# Design review: a nanobody against the Acadianvirus head-to-tail stopper

The site on the Acadianvirus head-to-tail stopper posed a mixed chemical problem. Its strands carried hydrophobic side chains beside long, positively charged ones, with acidic residues nearby in a loop and a helix. A binder had to cover the greasy surface without leaving those charges deprived of water or a partner.

Target sequence: MKWHRDANGVYTSGPFTVQHHAHAGGFWTADGPHVKACSWPTKRQAQIDAGQAASARAADPNVTPVVGDVVMVSGTRRGQITAIMRGDREPLYCIVFARGRKLCLFRREIEVIVP

Starting nanobody, 126 residues: QVQLQESGGGLVQAGGSLRLSCAASGGDVEDKIMAWFRQAPGKAREFAAGIRPLGITTDYEDSVKGRFTISRDNAKNTMYLQMNSLKPEDTAVYYCAAVDTTYYGSGRSEKDYKYWGKGTQVTVSS

Backbone model:
């Protein structure tokens, strides 16, 4: 699971964030789909919490994708969901791949993976 | 500006096979929904088979299911239609068509598609 630190010191990986809170002696939180709502003493503990949620989501072939999810397409292409288009039919998941290529695919055409 | 060119049409006896090709130029079709339509003499142009990006999902009109196979080779920027067990009623001009995956339609209506080839004649004799 790869983490990226932004200009505000917030760590992101796919749909997950890990953030420090300086008040009350300092603590870390993880946020994202299926993350437990807990505070942690360390960044690593918050990242492990997010990683367990990520692994549980990737193990469930029926999980509902969210914006930010990293996906595998056709077993060979890794991309990230940037938007979900709704209509009176099944949702389309808009995915950005390497070099900016974009596809909008159905749930059955993608596999949610660990970021 | 994608341009589509069909090939592989011709005359074949009933029970025979043909393989149609649709070569694309001027842009990649890897990210497009693609389809074959056909127009029999005196009839409207109608959906025959469709394929989504990467070849994962296919769709067939009932009268061709089990006899026709749509496929694509994105490395060659080409879509194919393998037509087996051909019948005289399969006689038509066959057209390839394409549209971007951001389009939200059934994929079965000719109005769903933006890019069209010029067509290739398939004639199935008794």
């Amino acid at each position: 699971m790869k983490w990226h630190r932004d200009a505000n010191g917030v760590y992101t990986s796919g749909p997950f964030t890990v953030q420090h809170h300086a008040h009350a002696g300092g603590f870390w939180t993880a946020d994202g789909p299926h993350v437990k709502a807990c505070s942690w003493p360390t960044k690593r503990q918050a990242q492990i919490d997010a990683g367990q949620a990520a692994s549980a989501r990737a193990a469930d072939p029926n999980v509902t994708p969210v914006v930010g999810d990293v996906v595998m397409v056709s077993g060979t292409r890794r991309g990230q969901i940037t938007a979900i288009m709704r209509g009176d039919r099944e949702p389309l998941y808009c995915i950005v791949f390497a070099r900016g290529r974009k596809l909008c695919l159905f749930r059955r055409e993608i596999e949610v993976i660990v970021p | 500006q994608v341009q589509l060119q069909e090939s592989g049409g011709g005359l074949v006896q009933a029970g025979g096979s043909l393989r149609l090709s649709c070569a694309a130029s001027g842009g990649d079709v890897e990210d497009k929904i693609m389809a074959w339509f056909r127009q029999a003499p005196g009839k409207a142009r109608e959906f025959a088979a469709g394929i989504r990006p990467l070849g994962i999902t296919t769709d067939y009109e009932d009268s061709v299911k089990g006899r026709f196979t749509i496929s694509r080779d994105n490395a060659k920027n080409t879509m194919y239609l393998q037509m087996n067990s051909l019948k005289p009623e399969d006689t038509a001009v066959y057209y390839c068509a394409a549209v971007d995956t951001t389009y939200y339609g059934s994929g079965r209506s000719e109005k769903d598609y933006k890019y069209w080839g010029k067509g290739t004649q398939v004639t199935v004799s008794s």

All structures and binding effects were computed rather than measured. Numbering runs sequentially along each chain, not by an antibody scheme. Each mutant was made from the working design, meaning the best nanobody up to that point.

## 1. T102→I

T102, in the binder's CDR3, only grazed target M85 and C104. With T102→I, the predicted interaction kept about the strength of the starting design, which remained the working design. Isoleucine merely brushed target L92. Binder Y103 gained packing on target M85, but binder T101 and Y104 gave up contacts, so the changes may have cancelled.

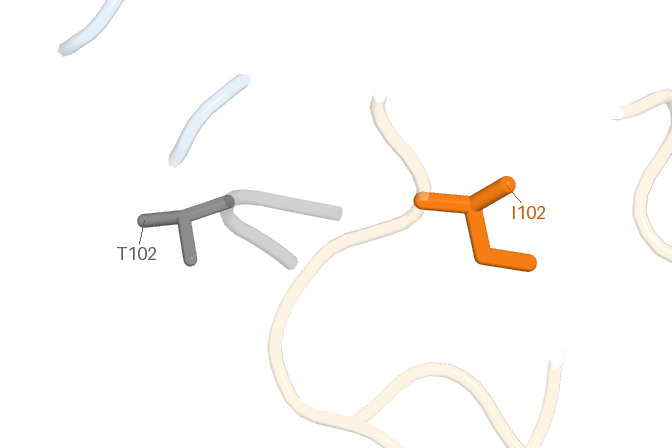
T102→I, with the old binder laid onto the new pose, the old side chain gray and the new one orange; target residues, blue in close-ups, are too distant to be drawn here. These views use one predicted model apiece and draw its polar contacts as dashes; the text goes by what most predictions agree on, which may be fewer bonds.

## 2. D31→W

D31, in CDR1, rested against target L103. The modeled complex suggested that D31→W tightened binding, and the mutation was carried forward. Tryptophan lay against target R77, F97, R101 and L103. Its broad ring probably suited a patch of hydrophobic groups and arginines, which can stack on aromatic faces. This apparently outweighed the loss of binder T101's hydrogen bond and packing with target C104, and of binder P53's contact with target L105.

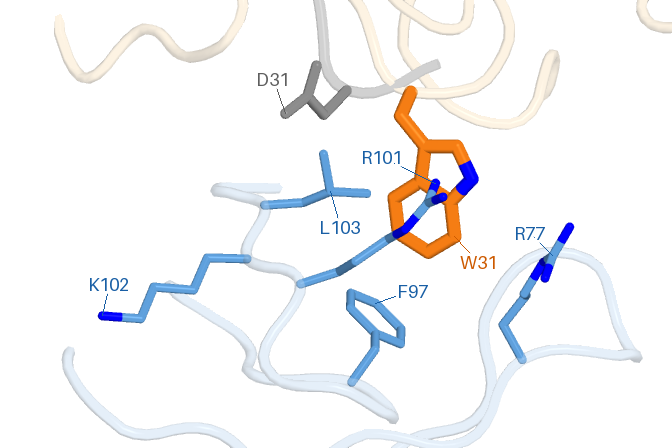
D31→W with target R77, F97, R101, K102 and L103.

## 3. P53→Y

In the working design, CDR2 residue P53 sat against target L103. P53→Y was predicted to impair binding severely and was dropped. The mutant could not be placed reliably on the target, so no contacts explained the result. Tyrosine may have been too bulky, or the loop may have needed proline's rigidity.

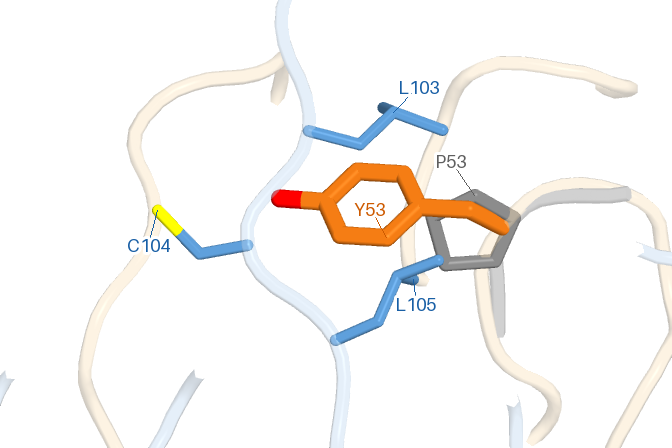
P53→Y with target L103, C104 and L105.

## 4. W31→L and S109→D

Binder W31 covered target R77, F97, R101 and L103, while S109 in CDR3 had no steady partner. The computed verdict on W31→L with S109→D was strongly destabilizing for binding, and neither was kept. No dependable binding geometry emerged. Leucine's smaller, nonaromatic surface was a plausible cause, but its effect could not be separated from that of the added charge.

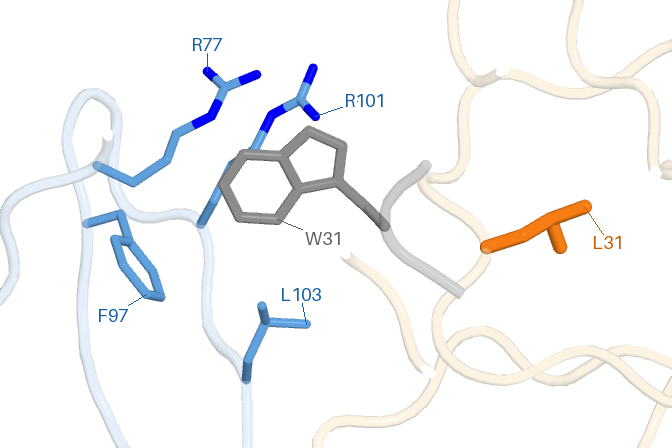
W31→L, laid onto the earlier design's pose, with target R77, F97, R101 and L103.

## 5. W31→D and G105→W

This mutant replaced the binder tryptophan lying on the target's F97 patch, along with CDR3's G105, which skimmed target D88. Its predicted interaction was far weaker than the working design's, and it was discarded. Its placement on the target was uncertain. Since the starting design had adopted a defined pose with D31, G105→W probably added trouble of its own, perhaps by crowding or straining the loop.

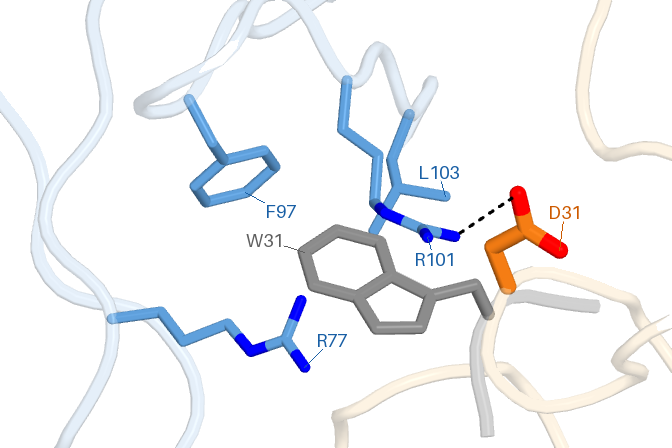
W31→D with target R77, F97, R101 and L103.

## 6. K32→M and S106→H

K32 in CDR1 made no lasting target contact, and S106 in CDR3 just reached target D88. Modeling suggested that K32→M with S106→H tightened binding, and both entered the working design. Histidine settled against target R89 and F106, while methionine remained unengaged. The added ring surface was the more visible explanation, although neither mutation was tested alone.

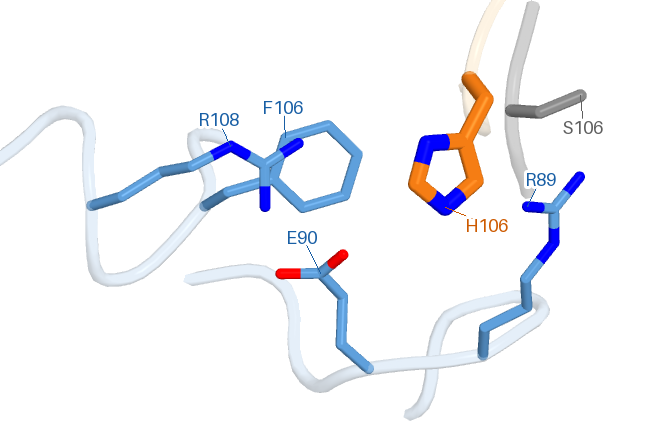
S106→H with target R89, E90, F106 and R108.

## 7. L54→T

L54, in CDR2, nestled among target V73, R77, F97 and L103. L54→T hardly moved predicted binding, so leucine stayed. Threonine instead touched target L105 and hydrogen-bonded to target E109, and binder T57 picked up target F106 and R108. These gains may have offset the missing leucine packing and other losses, including the salt bridge from binder D28 to target R101.

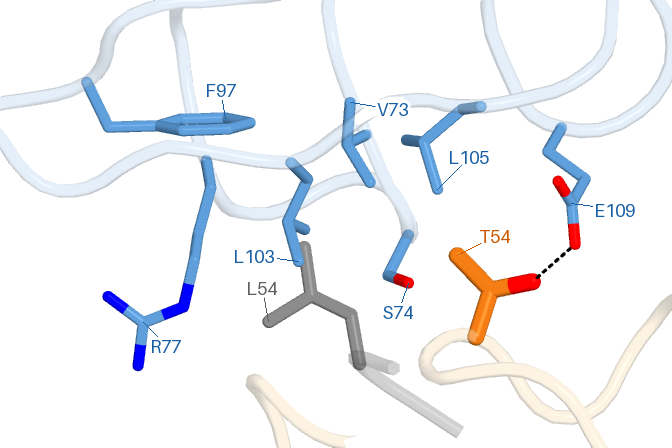
L54→T with target V73, R77, F97, L103, L105 and E109.

## 8. R52→S

R52, in CDR2, hydrogen-bonded to the backbone of target C104, lay against target F106 and E109, and formed a salt bridge with that glutamate. R52→S was computed to be strongly destabilizing for binding and was rejected. Serine found no steady partner, and binder T57 lost its hydrogen bond to target E109. Arginine's reach and charge seemed to anchor this region in a way that new packing elsewhere could not replace.

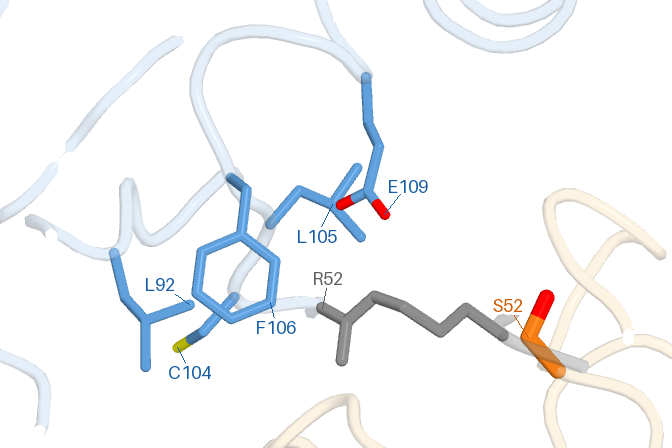
R52→S with target L92, C104, L105, F106 and E109.

## 9. Y103→E

Y103, in CDR3, leaned on target M85. The Y103→E mutant roughly matched the working design in predicted strength and was not adopted. Glutamate made only glancing contact with target L92, which suggested that the tyrosine's packing had contributed little.

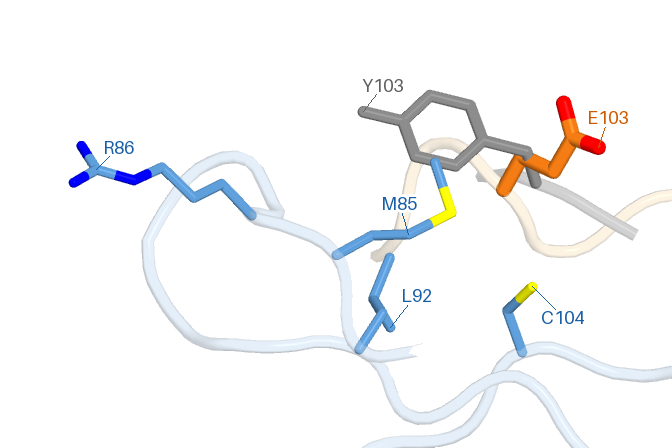
Y103→E with target M85, R86, L92 and C104.

## 10. W31→D

Binder W31, still against target R77, F97, R101 and L103, was this time changed alone. The model indicated that W31→D greatly loosened binding, so tryptophan stayed. Aspartate formed salt bridges with both target arginines and still touched L103, but it left F97, and binder L54 lost target V73. Exposed salt bridges compete with water, and here they appeared to be worth much less than broad aromatic packing.

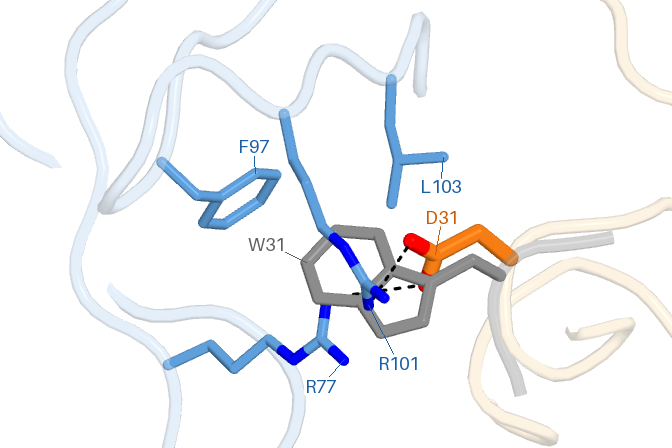
W31→D beside target R77, F97, R101 and L103.

## 11. T101→G

T101, in CDR3, had no steady target contact in the working design. T101→G improved predicted binding and was carried forward. The glycine backbone hydrogen-bonded to the backbone of target C104, and binder I56 gained packing on target L105. Removing a branched side chain probably let the loop approach the target strand in a better geometry.

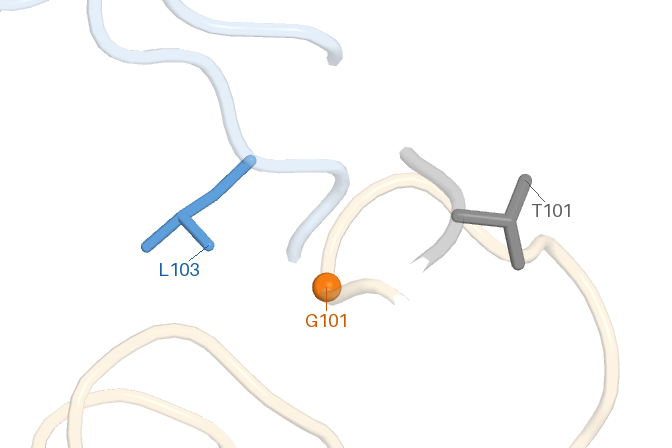
T101→G with target L103, the old binder laid onto the new pose.

## 12. I56→L and Y104→P

I56 in CDR2 contacted target V73, S74, L105 and E109, while Y104 in CDR3 lightly touched target M85, G87, D88 and L92. The computed verdict on I56→L with Y104→P was neutral, and the working design stood. Leucine kept isoleucine's partners, as suited a similar side chain, and proline met target M85. Binder L54 lost target V73 and binder H106 lost target R89, so small effects may have balanced.

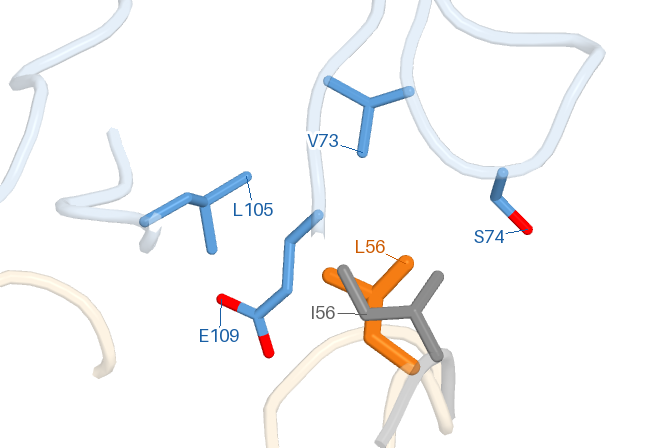
I56→L with target V73, S74, L105 and E109.

## 13. R52→D and H106→Y

Binder R52 engaged target C104, F106 and E109, and binder H106 lay along target D88, R89, E90 and F106. With R52→D and H106→Y, the predicted interaction lost strength, and the pair was dropped. Aspartate put a negative charge near target E109, tyrosine had no stable contact, and neighboring CDR2 contacts rearranged. Repulsion and the missing arginine were likely causes, consistent with R52→S, but the tyrosine's share was unresolved.

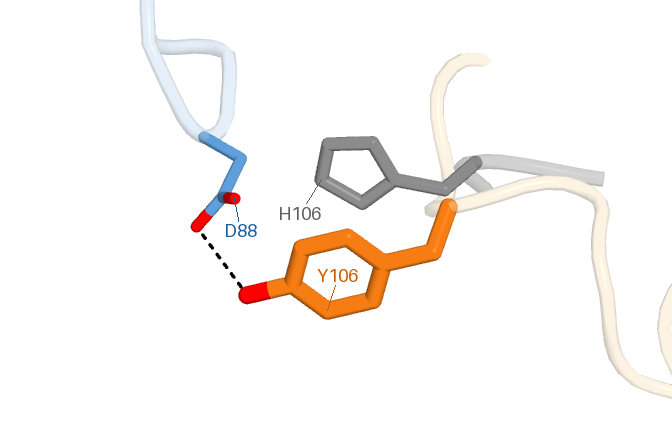
H106→Y with target D88, the old binder laid onto the new pose.

## 14. E30→D

E30, in CDR1, formed a salt bridge with target R77. The modeled complex showed essentially unchanged binding for E30→D, and glutamate was retained. The shorter acid kept the bridge, suggesting that side-chain length mattered little here. Elsewhere, binder Y104 gained a backbone hydrogen bond with target D88, while binder H106 left target F106.

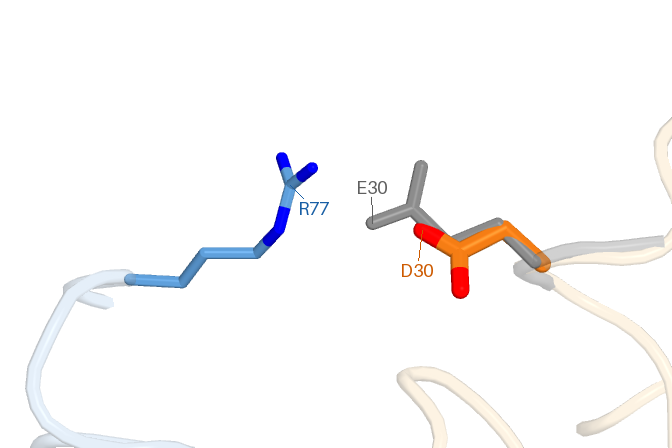
E30→D with target R77.

## 15. T57→L

T57, in CDR2, hydrogen-bonded to target E109. T57→L made little difference to predicted binding and was not kept. Leucine lay against target R108 and E109, while binder I56 lost target S74. Packing along the charged residues' carbon chains may have compensated for the hydrogen bond.

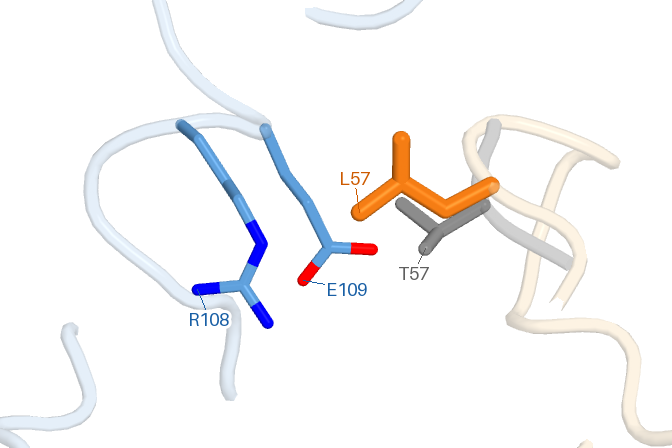
T57→L with target R108 and E109.

## 16. I56→Q and H106→W

Binder I56 covered target V73, S74, L105 and E109, and binder H106 spanned target D88 to E90 and F106. Together, I56→Q and H106→W were computed to be neutral for binding, and neither advanced. Glutamine only grazed target S74, tryptophan retained just target F106, and binder Y104 gained packing on target C104. The contacts did not readily explain why so much could be lost without a penalty.

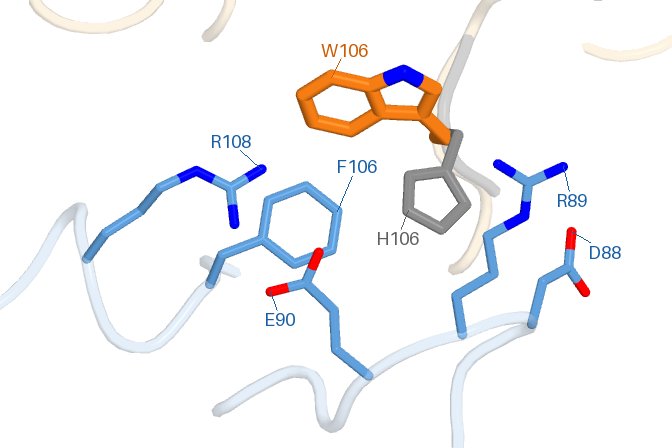
H106→W with target D88, R89, E90, F106 and R108.

## 17. Y104→R

Binder Y104 made only faint contact with target M85, G87, D88 and L92. The Y104→R mutant held about the same predicted strength, leaving the working design unchanged. Arginine rested on target M85 and L92 without forming a salt bridge, which fitted a peripheral, permissive position.

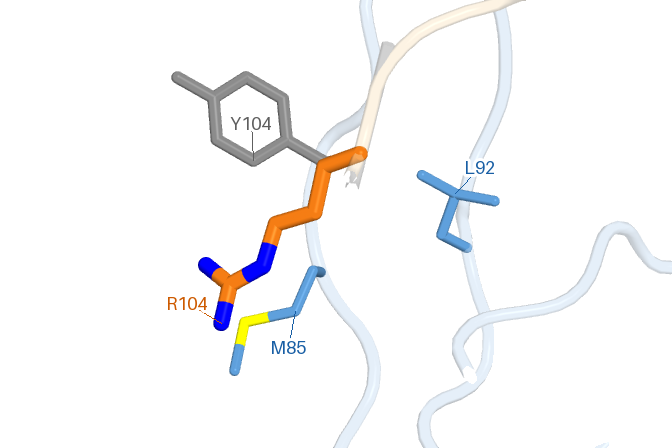
Y104→R with target M85 and L92.

## The final design and what the target wants

The best design was mutant 11, carrying D31→W, K32→M, T101→G and S106→H. It was predicted to bind far better than the starting nanobody, although confidence in its modeled interface was only moderate.

Final sequence: QVQLQESGGGLVQAGGSLRLSCAASGGDVEWMIMAWFRQAPGKAREFAAGIRPLGITTDYEDSVKGRFTISRDNAKNTMYLQMNSLKPEDTAVYYCAAVDGTYYGHGRSEKDYKYWGKGTQVTVSS

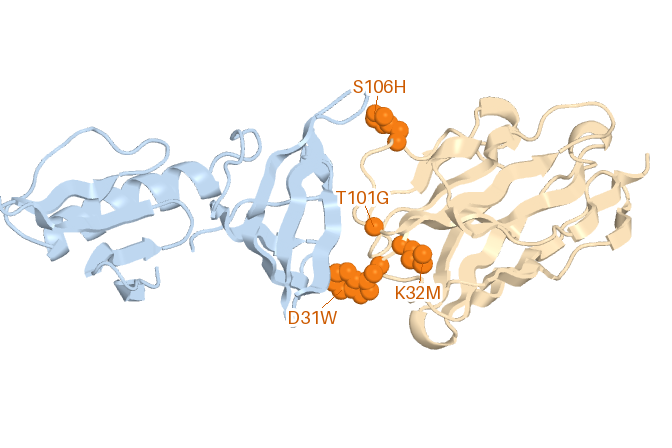
The final complex, with the target pale blue, the binder pale orange and side chains that differ from the start as orange spheres.

The predictions favored two anchors on the binder. One was a broad aromatic at position 31, covering target R77, F97, R101 and L103, with binder acids D28 and E30 pairing with the arginines alongside. The other was arginine at 52, reaching target E109, F106 and the C104 backbone. In CDR3, they favored glycine at 101 for backbone pairing with target C104, next to binder T102, which lay along target K102 to C104. Histidine at 106 contacted the target's D88 to E90 loop, though its benefit was seen only together with K32→M.

Binder L54 and I56 supplied hydrophobic packing and T57 a hydrogen bond, yet these positions tolerated the replacements tried, as did 30, 102, 103 and 104. The predictions argued most clearly against trading the binder's W31 for aspartate, cutting R52 back to serine, or replacing P53 with tyrosine. On the less direct evidence of paired mutations, they also disfavored leucine at 31, an acid at 52 and tryptophan at 105.